Interviewer: The target is a cyclophilin TM1367-like domain-containing protein from Bacteroidota, with this sequence: MMINIRFPRYRVEAELYDTPTGHALYDSLPITRNVIRWGDEIYFEVPVTSILEPGAKAEVQAGDLAYWPNMPAFCIFFGPTPVSRGAQPVAASPVNVVGRLKVLDLQQLKGIHEGENVTLERVS

The starting antibody Fv, numbered sequentially along each chain, is: VH: EVQLQESGPSLVKPSQTLSLTCSVTGVSITSEELNWIRKFPGNKFEYMGYISISGYIDYNPSLKSRISFTRDTSKNQFYLKLNSVTTEDTATYYCAIGKELIWGAGTTVTVSS VL: DVVMTQSPVSLPVSLGDQASISCRSSQSLLHPLLGYYLHWFLQKPGQSPKLLIYKGSNRASGVPDRFSGSGSGTDFTFKISRVEAEDLGVYFCFQNFNRPITFGGGTKLEIK

In silico complex, binder last:
């Protein structure tokens, strides 16, 4: 399921996986929020109630999209977070990996700051 | 007791490379994030970047073209190189470990002709 | 970069007074699960910086209970309930929520 992730100065396409949480996210689009930045992670609250799925994990990969049930949040990982031990992104607690960015542009993603607008929308 | 000690030249000429060593006792550097921080006149600190536990390196973007970090786990040491220095690089340089920072004593480096 | 604004720049006190230092960040330092990414340290002349308070309100090992920290999101306060002579020096806040780590400008605690 293809989506756009749009910031004021940057847009990237992404794929949501065919999982219960991925479908719940897709069906709730469009979503517009203000980003929270936590190391090399962007996240924000989503109106989606889901549970952790088999294979939920904290250690993820750069370019992963995830659902974090604690907020609940949609998460975009692109590098180390404050709890990472190395280059690998680590979530604060287990997440459902629900998709991936089609292109991982670190320069663009690192330039997205706390409080900027983000819109998740279906590719039309 | 964990101790960090910086060493290197106290005077460096403009355009040269500044090289500093951090020697660590009391803990293995393989178990810690390894940080470099400098303090300018007027109590202004600047974070220069770090080496992660796994050896991943992230530099402050303001320095990324001039700076490199390395470590030698057999000597329990880690190193800073800063190329093409100017008088604006005059500062006290600190090494530190961990996420909340355990600091070395600092070494003052003057960049002058 | 996260801008850290610290006040006052200088804080003259008498021994036994309460001291209060403010730190403000340009963005929230609160993680909803992991708490505050705001820390305080002291540097005395000729000495290494020493961590006093981490994660907003936790005292580092060996730090007396007269030192405390509090805050909410972007506004943080460091307090000394009764200043002692050994407390004199320059206090700094810093954040490690986002890299680069950024620091306040310092508050010099001195006898008036």
């Amino acid at each position: 399921m293809m989506i756009n992730i749009r910031f004021p100065r940057y847009r990237v396409e992404a794929e949501l996986y065919d999982t219960p949480t991925g479908h719940a996210l897709y069906d709730s689009l469009p979503i517009t929020r203000n980003v929270i930045r936590w190391g090399d992670e962007i996240y924000f609250e989503v109106p989606v109630t889901s549970i952790l799925e088999p294979g939920a994990k904290a250690e993820v990969q750069a370019g992963d999209l995830a659902y974090w049930p604690n907020m609940p949040a949609f998460c975009i990982f692109f590098g180390p977070t404050p709890v990472s031990r190395g280059a690998q992104p680590v979530a604060a607690s287990p997440v459902n990996v629900v998709g991936r960015l089609k292109v991982l542009d670190l320069q663009q993603l690192k330039g997205i700051h706390e409080g900027e607008n983000v819109t998740l929308e279906r590719v039309s | 007791e964990v101790q960090l000690q910086e060493s290197g030249p106290s005077l460096v000429k403009p355009s040269q490379t500044l090289s500093l060593t951090c020697s660590v006792t009391g803990v293995s550097i393989t178990s810690e994030e390894l940080n470099w921080i400098r303090k300018f006149p007027g109590n202004k600190f600047e974070y220069m970047g770090y080496i992660s536990i796994s050896g991943y390196i992230d530099y402050n973007p303001s320095l990324k073209s001039r700076i490199s970090f390395t470590r030698d786990t057999s000597k329990n040491q880690f190193y800073l190189k800063l190329n093409s220095v100017t008088t604006e690089d005059t500062a006290t340089y600190y090494c530190a470990i961990g996420k909340e920072l355990i600091w070395g004593a600092g070494t003052t480096v003057t960049v002058s002709s | 970069d996260v801008v850290m604004t610290q006040s006052p720049v200088s804080l003259p006190v008498s021994l036994g007074d309460q001291a209060s230092i403010s730190c403000r960040s340009s963005q929230s330092l609160l993680h909803p699960l992991l708490g505050y990414y705001l820390h305080w340290f002291l540097q005395k002349p000729g000495q290494s910086p020493k961590l006093l308070i981490y994660k907003g309100s936790n005292r580092a090992s060996g730090v007396p209970d007269r030192f405390s920290g509090s805050g909410s999101g972007t506004d943080f306060t460091f307090k000394i309930s009764r200043v002692e002579a050994e407390d004199l020096g320059v206090y700094f806040c810093f954040q490690n929520f986002n890299r680069p780590i950024t620091f306040g400008g310092g508050t010099k605690l001195e006898i008036k």

Designer: All structures and outcomes here come from computation, and none from experiment.

Interviewer: Do heavy Asp58→Glu and light Tyr37→Phe together make the binder stickier to the target?

Designer: Yes, it is predicted to be stickier than the starting design, so this variant becomes the running best. In CDR-H2, Asp58 makes no lasting contact, whereas the longer Glu forms a salt bridge with the target's Lys110, though it also comes near the like-charged Asp40. In CDR-L1, Phe37 rests against the target's Trp38 and Pro82 just as Tyr did, so that packing needs no hydroxyl. The salt bridge is a plausible source of the gain, but the swaps come together and neither can take the credit alone.

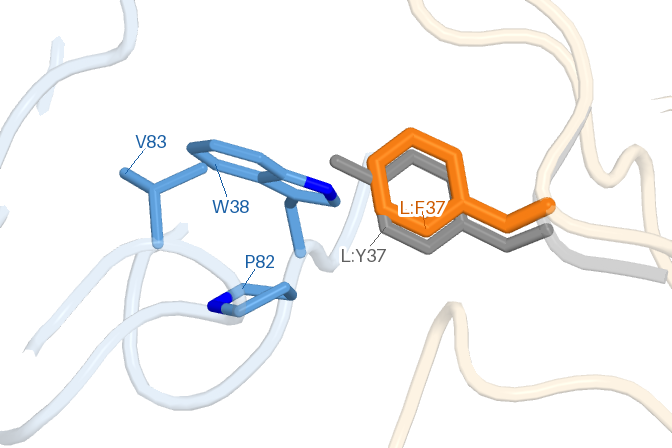
Light Tyr37→Phe beside the target's Trp38, Pro82 and Val83, with the old side chain gray, the new one orange and target residues blue. The close-ups each come from a single predicted structure, whose polar contacts are dashed; the discussion ignores those that don't recur across predictions.

Interviewer: Does heavy Glu32→Asp strengthen how the binder holds onto the target?

Designer: No, predicted binding stays roughly where it was, and the running best keeps Glu. Neither acid makes steady contact with the target from this spot in CDR-H1, so shortening the side chain probably has little to act on.

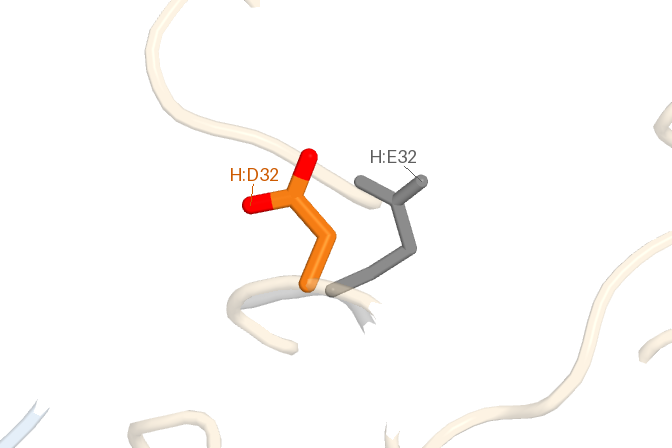
Heavy Glu32→Asp, with no target residue near enough to draw.

Interviewer: Take heavy Ile53→Val, light Tyr36→Leu and light Asn96→Asp together. Do they help or hurt?

Designer: Neither, in the prediction, so none is kept from this variant. In CDR-H2, Val53 gives up the packing of Ile against the target's Arg85 but retains the hydrogen bond between their backbones, which needs no particular side chain. Light position 36 in CDR-L1 has no stable contact either way, and position 96 in CDR-L3 only grazes the target's Pro82 as Asn or Asp.

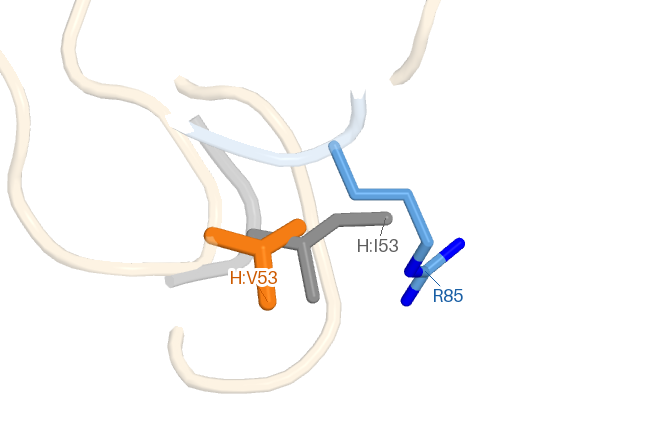
Heavy Ile53→Val next to the target's Arg85.

Interviewer: Is combining heavy Glu33→Asp, heavy Glu100→Asp and light Tyr36→Leu likely to strengthen binding?

Designer: Yes, the prediction improves, and all three swaps enter the running best. The swapped residues themselves do little at the interface. Heavy position 33 in CDR-H1 goes from brushing the target's Ser84 to brushing Arg85, while heavy 100 in CDR-H3 and light 36 have no steady contact before or after.

The clearer change is at light Arg99 in CDR-L3. It gains a salt bridge to the target's Asp40 and a hydrogen bond to the backbone of Pro80, while coming close to the positive Lys110. That suggests an indirect effect on how the loops settle, though I can't assign it to any one swap.

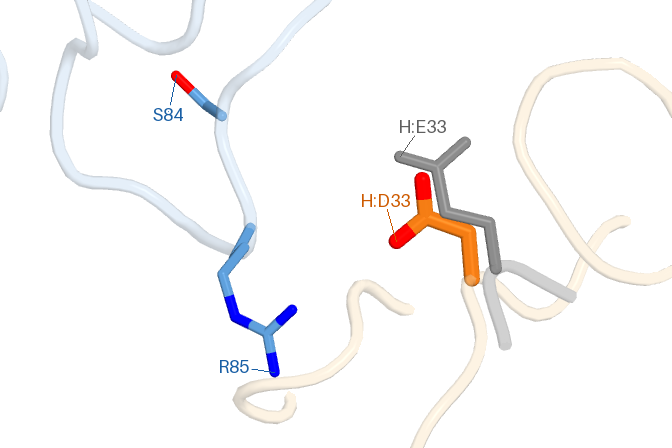
Heavy Glu33→Asp near the target's Ser84 and Arg85.

Interviewer: Is the effect of heavy Ser54→Gly on affinity positive, negative, or null?

Designer: Positive, as computed, and Gly54 joins the running best. The contacts don't explain it: Ser54 has a backbone hydrogen bond with the target's Arg85, and Gly has no persistent contact at all. Glycine can adopt backbone angles that strain other residues, so it may let CDR-H2 sit more comfortably, but that is conjecture.

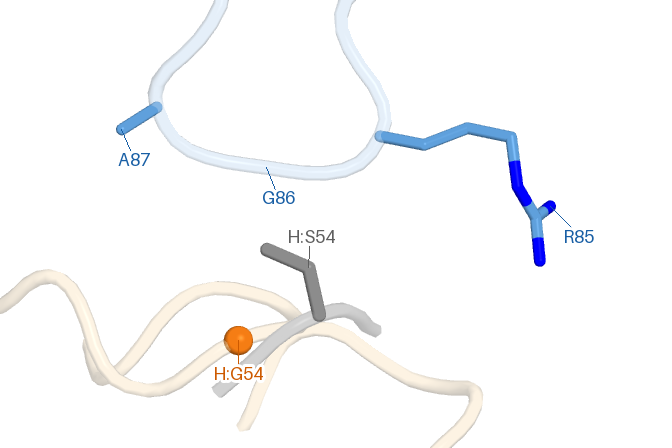
Heavy Ser54→Gly alongside the target's Arg85, Gly86 and Ala87.

Interviewer: In the computational model, does light Leu33→Met tighten or loosen the complex?

Designer: Neither; the modelled complex is about as tight as the running best, so Leu stays. This CDR-L1 residue lies against the target's Trp68 and Ala92. Met keeps that packing and extends to Ser93. Either hydrophobic side chain seems to cover the patch adequately, and the extra reach brings no evident benefit.

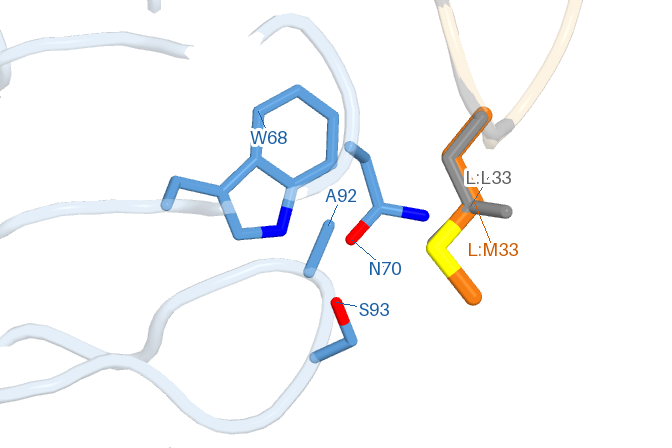
Light Leu33→Met among the target's Trp68, Asn70, Ala92 and Ser93.

Interviewer: Do heavy Ser52→Ile and light Asn98→Glu make the binder stickier?

Designer: No, it is predicted to be far less sticky, and both swaps are dropped. In the running best, Ser52 in CDR-H2 lightly touches the target's Gly86 and Ala87. Asn98 in CDR-L3 packs against the target's Arg37 and hydrogen-bonds to the backbone of Arg37 and Gly39. The variant has no reliable modelled placement on the target, so there are no new contacts to interpret. A bulky, branched Ile could crowd one site, and a longer, charged Glu could disrupt the other, but this variant can't separate those possibilities.

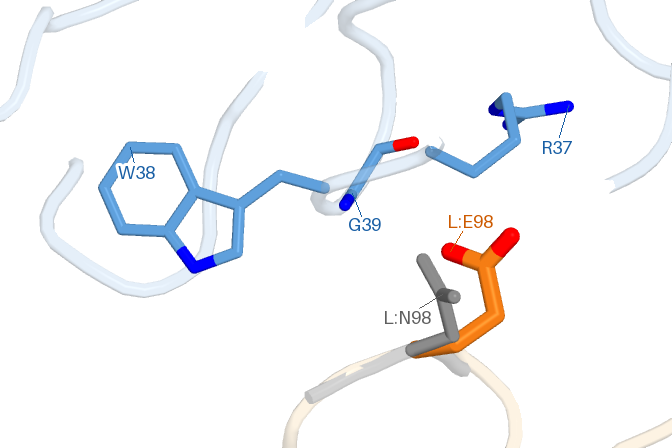
Light Asn98→Glu with the target's Arg37, Trp38 and Gly39.

Interviewer: Does heavy Ser31→Thr strengthen the hold on the target?

Designer: No, the computed hold is much the same, and Ser remains. Ser31 in CDR-H1 has no steady partner, and Thr, with its added methyl group, only skims the target's Arg85. The position appears too peripheral for such a small change to matter.

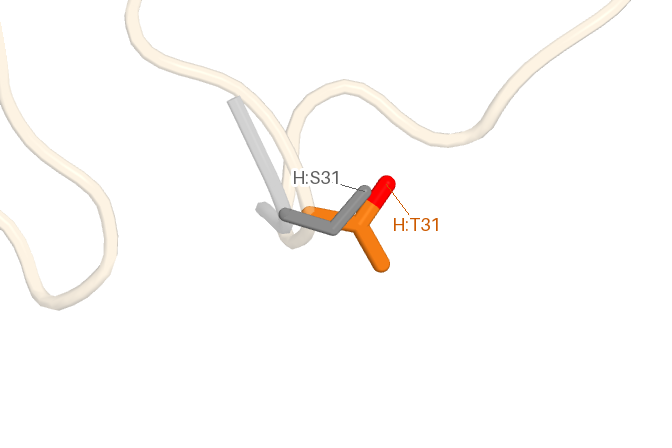
Heavy Ser31→Thr, with no target residue close enough to be shown.

Interviewer: Does heavy Tyr56→Met help or hurt?

Designer: Neither, by the prediction, so the running best retains Tyr. Its ring in CDR-H2 lies against the target's Pro80 and Ala87, while Met keeps only Ala87. Heavy Lys99 also loses its hydrogen bond to the backbone of the target's Pro82, and light Arg99 loses its bond to Pro80. Those losses might be expected to cost something, and the contacts don't show why they are tolerated.

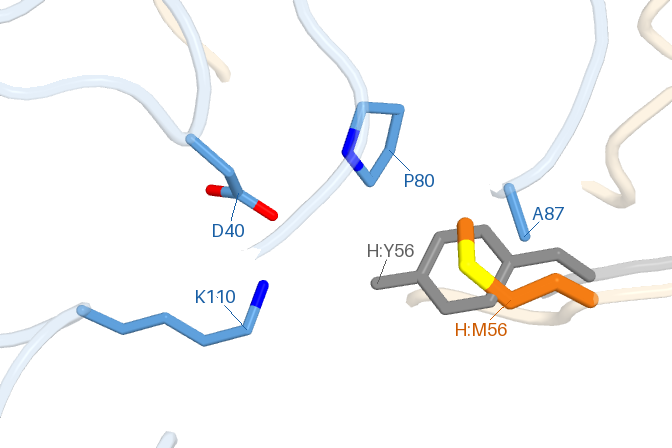
Heavy Tyr56→Met near the target's Asp40, Pro80, Ala87 and Lys110.

Interviewer: Is light Asn98→Asp likely to strengthen binding?

Designer: No, it is predicted to weaken it, and Asn stays. The hydrogen bonds to the backbone of the target's Arg37 and Gly39 disappear, along with the packing on Arg37, leaving Asp in only faint contact with those residues. Asn and Asp are nearly the same size, but the amide of Asn can donate hydrogen bonds to backbone carbonyls and a carboxylate cannot. That probably explains the loss, and it would apply to the earlier Glu too. No salt bridge with Arg37 forms to compensate.

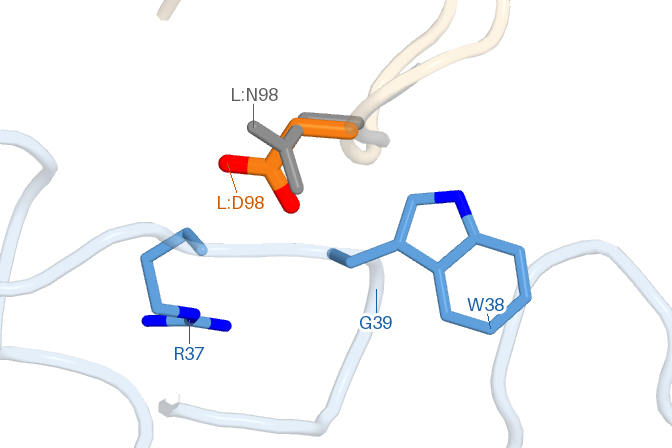
Light Asn98→Asp beside the target's Arg37, Trp38 and Gly39.

Interviewer: Is the effect of heavy Ser52→His on affinity positive, negative, or null?

Designer: Strongly negative in the prediction, so Ser is kept. Where Ser only brushes the target, His packs against its Gly86 and hydrogen-bonds to that residue's backbone. But heavy Lys99 in CDR-H3 loses its hydrogen bond to the target's Pro82 and its packing on Val83, and light Arg99 loses its bond to Pro80. I infer that the larger side chain pushes this target loop out of position. The variant containing Ile52 is consistent with a need for something small here.

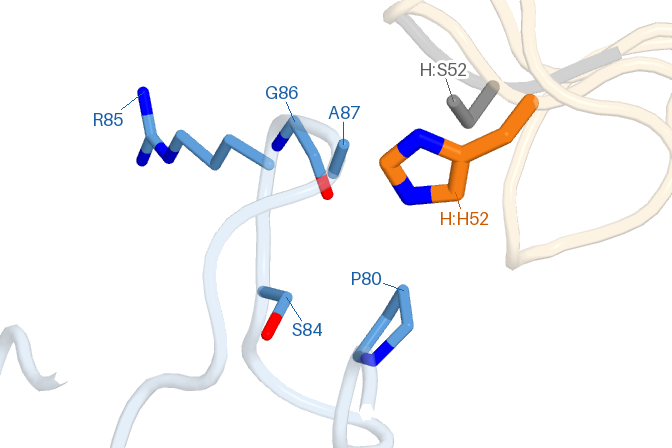
Heavy Ser52→His by the target's Pro80, Ser84, Arg85, Gly86 and Ala87.

Interviewer: In the model, does light His31→Tyr tighten or loosen the complex?

Designer: It loosens the modelled complex greatly, and the running best keeps His. In CDR-L1, His31 packs against the target's Trp38 and Trp68. Tyr does so too and adds Tyr43 and Ala92. However, light Leu33 shifts from the target's Ala92 to Asn70, and heavy Lys99 loses its hydrogen bond to Pro82. The bigger ring seems to take its neighbour's space and disturb the wider fit.

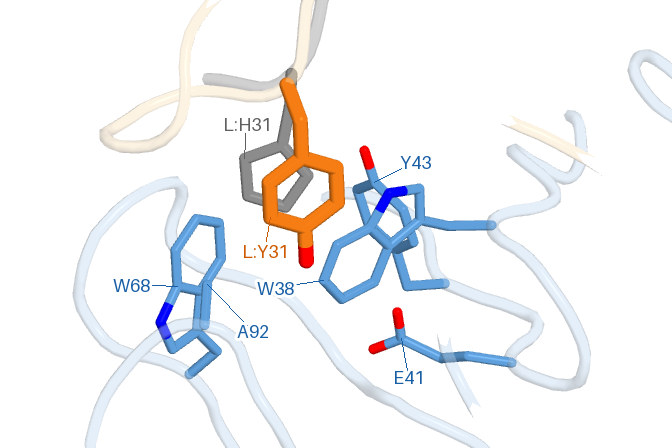
Light His31→Tyr among the target's Trp38, Glu41, Tyr43, Trp68 and Ala92.

Interviewer: Does heavy Asp33→Pro make the binder stickier?

Designer: No, the prediction is much less sticky, and Asp stays. In the running best, Asp33 makes no steady contact, and Pro makes none either, yet heavy Lys99 stops packing against the target's Pro82 and Val83. Proline restricts the backbone and lacks an amide hydrogen, so it may distort CDR-H1 and the adjacent CDR-H3. It also removes a negative charge, shared by Glu and Asp, that might help position Lys99.

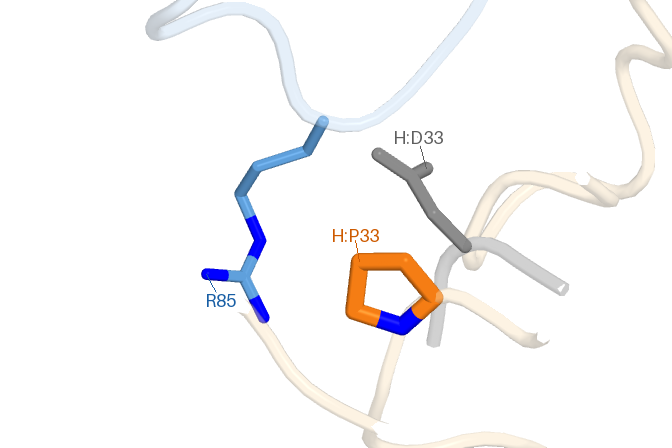
Heavy Asp33→Pro near the target's Arg85.

Interviewer: Do light Pro32→Phe, Phe37→Trp and Phe97→Tyr together strengthen the hold?

Designer: No, predicted binding gets much weaker, and none is carried forward. Phe32 keeps the contact Pro has with the target's Trp68 and adds Asn70 and Met71. Trp37 adds the target's Val83 to Trp38 and Pro82, while Tyr97 in CDR-L3 rests on Trp38 as Phe does. The extra bulk may overfill a snug surface, or losing proline may alter CDR-L1, but the contacts identify no single culprit.

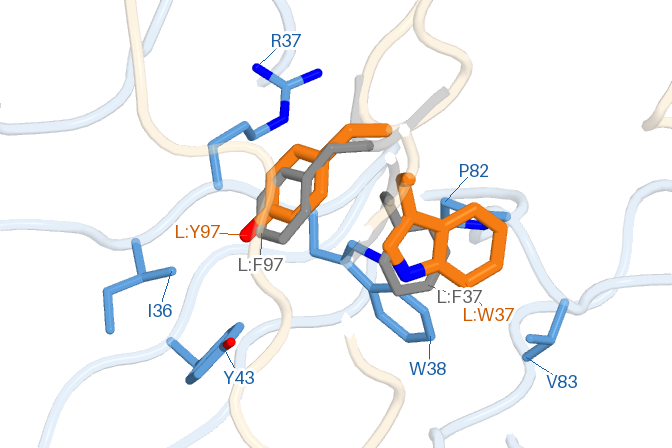
Light Phe97→Tyr and Phe37→Trp with the target's Ile36, Arg37, Trp38, Tyr43, Pro82 and Val83.

Interviewer: Which design is best overall?

Designer: The one completed by heavy Ser54→Gly, which also carries heavy Glu33→Asp, Asp58→Glu and Glu100→Asp, and light Tyr36→Leu and Tyr37→Phe. It is predicted to bind far better than the start, with a confidently modelled interface. Its sequence is: VH: EVQLQESGPSLVKPSQTLSLTCSVTGVSITSEDLNWIRKFPGNKFEYMGYISIGGYIEYNPSLKSRISFTRDTSKNQFYLKLNSVTTEDTATYYCAIGKDLIWGAGTTVTVSS VL: DVVMTQSPVSLPVSLGDQASISCRSSQSLLHPLLGLFLHWFLQKPGQSPKLLIYKGSNRASGVPDRFSGSGSGTDFTFKISRVEAEDLGVYFCFQNFNRPITFGGGTKLEIK

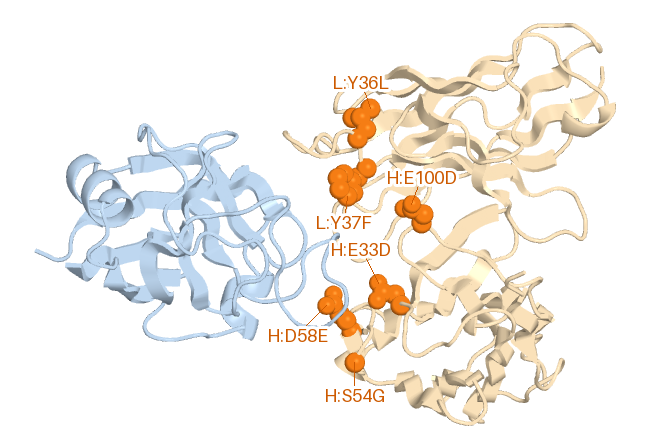
The whole final complex, with the target pale blue, the binder pale orange and side chains that differ from the start as orange spheres.

Interviewer: What does this target want from a binder?

Designer: The predictions favor close-fitting cover of its Trp38, Trp68, Pro82 and Ala92. The light chain supplies this with His31, Pro32, Leu34, the aromatic Phe37 and Phe97, and Leu or Met at 33.

They also favor hydrogen-bond donors facing the target's backbone: light Asn98 for Arg37 and Gly39, heavy Lys99 for Pro82 and Ser84, and light Arg99 for Pro80. Opposite charges pair up nearby, heavy Glu58 with the target's Lys110 and light Arg99 with its Asp40. In CDR-H2, the preference is for a small residue at 52 and Gly at 54, with Tyr or Met at 56 against the target's Ala87.

The predictions argue against an acid at light 98, proline at heavy 33, larger side chains at heavy 52 or light 31, and enlarging several light-chain packing residues at once. On this surface, preserving the fit of the surrounding loops appears to matter more than adding contacts.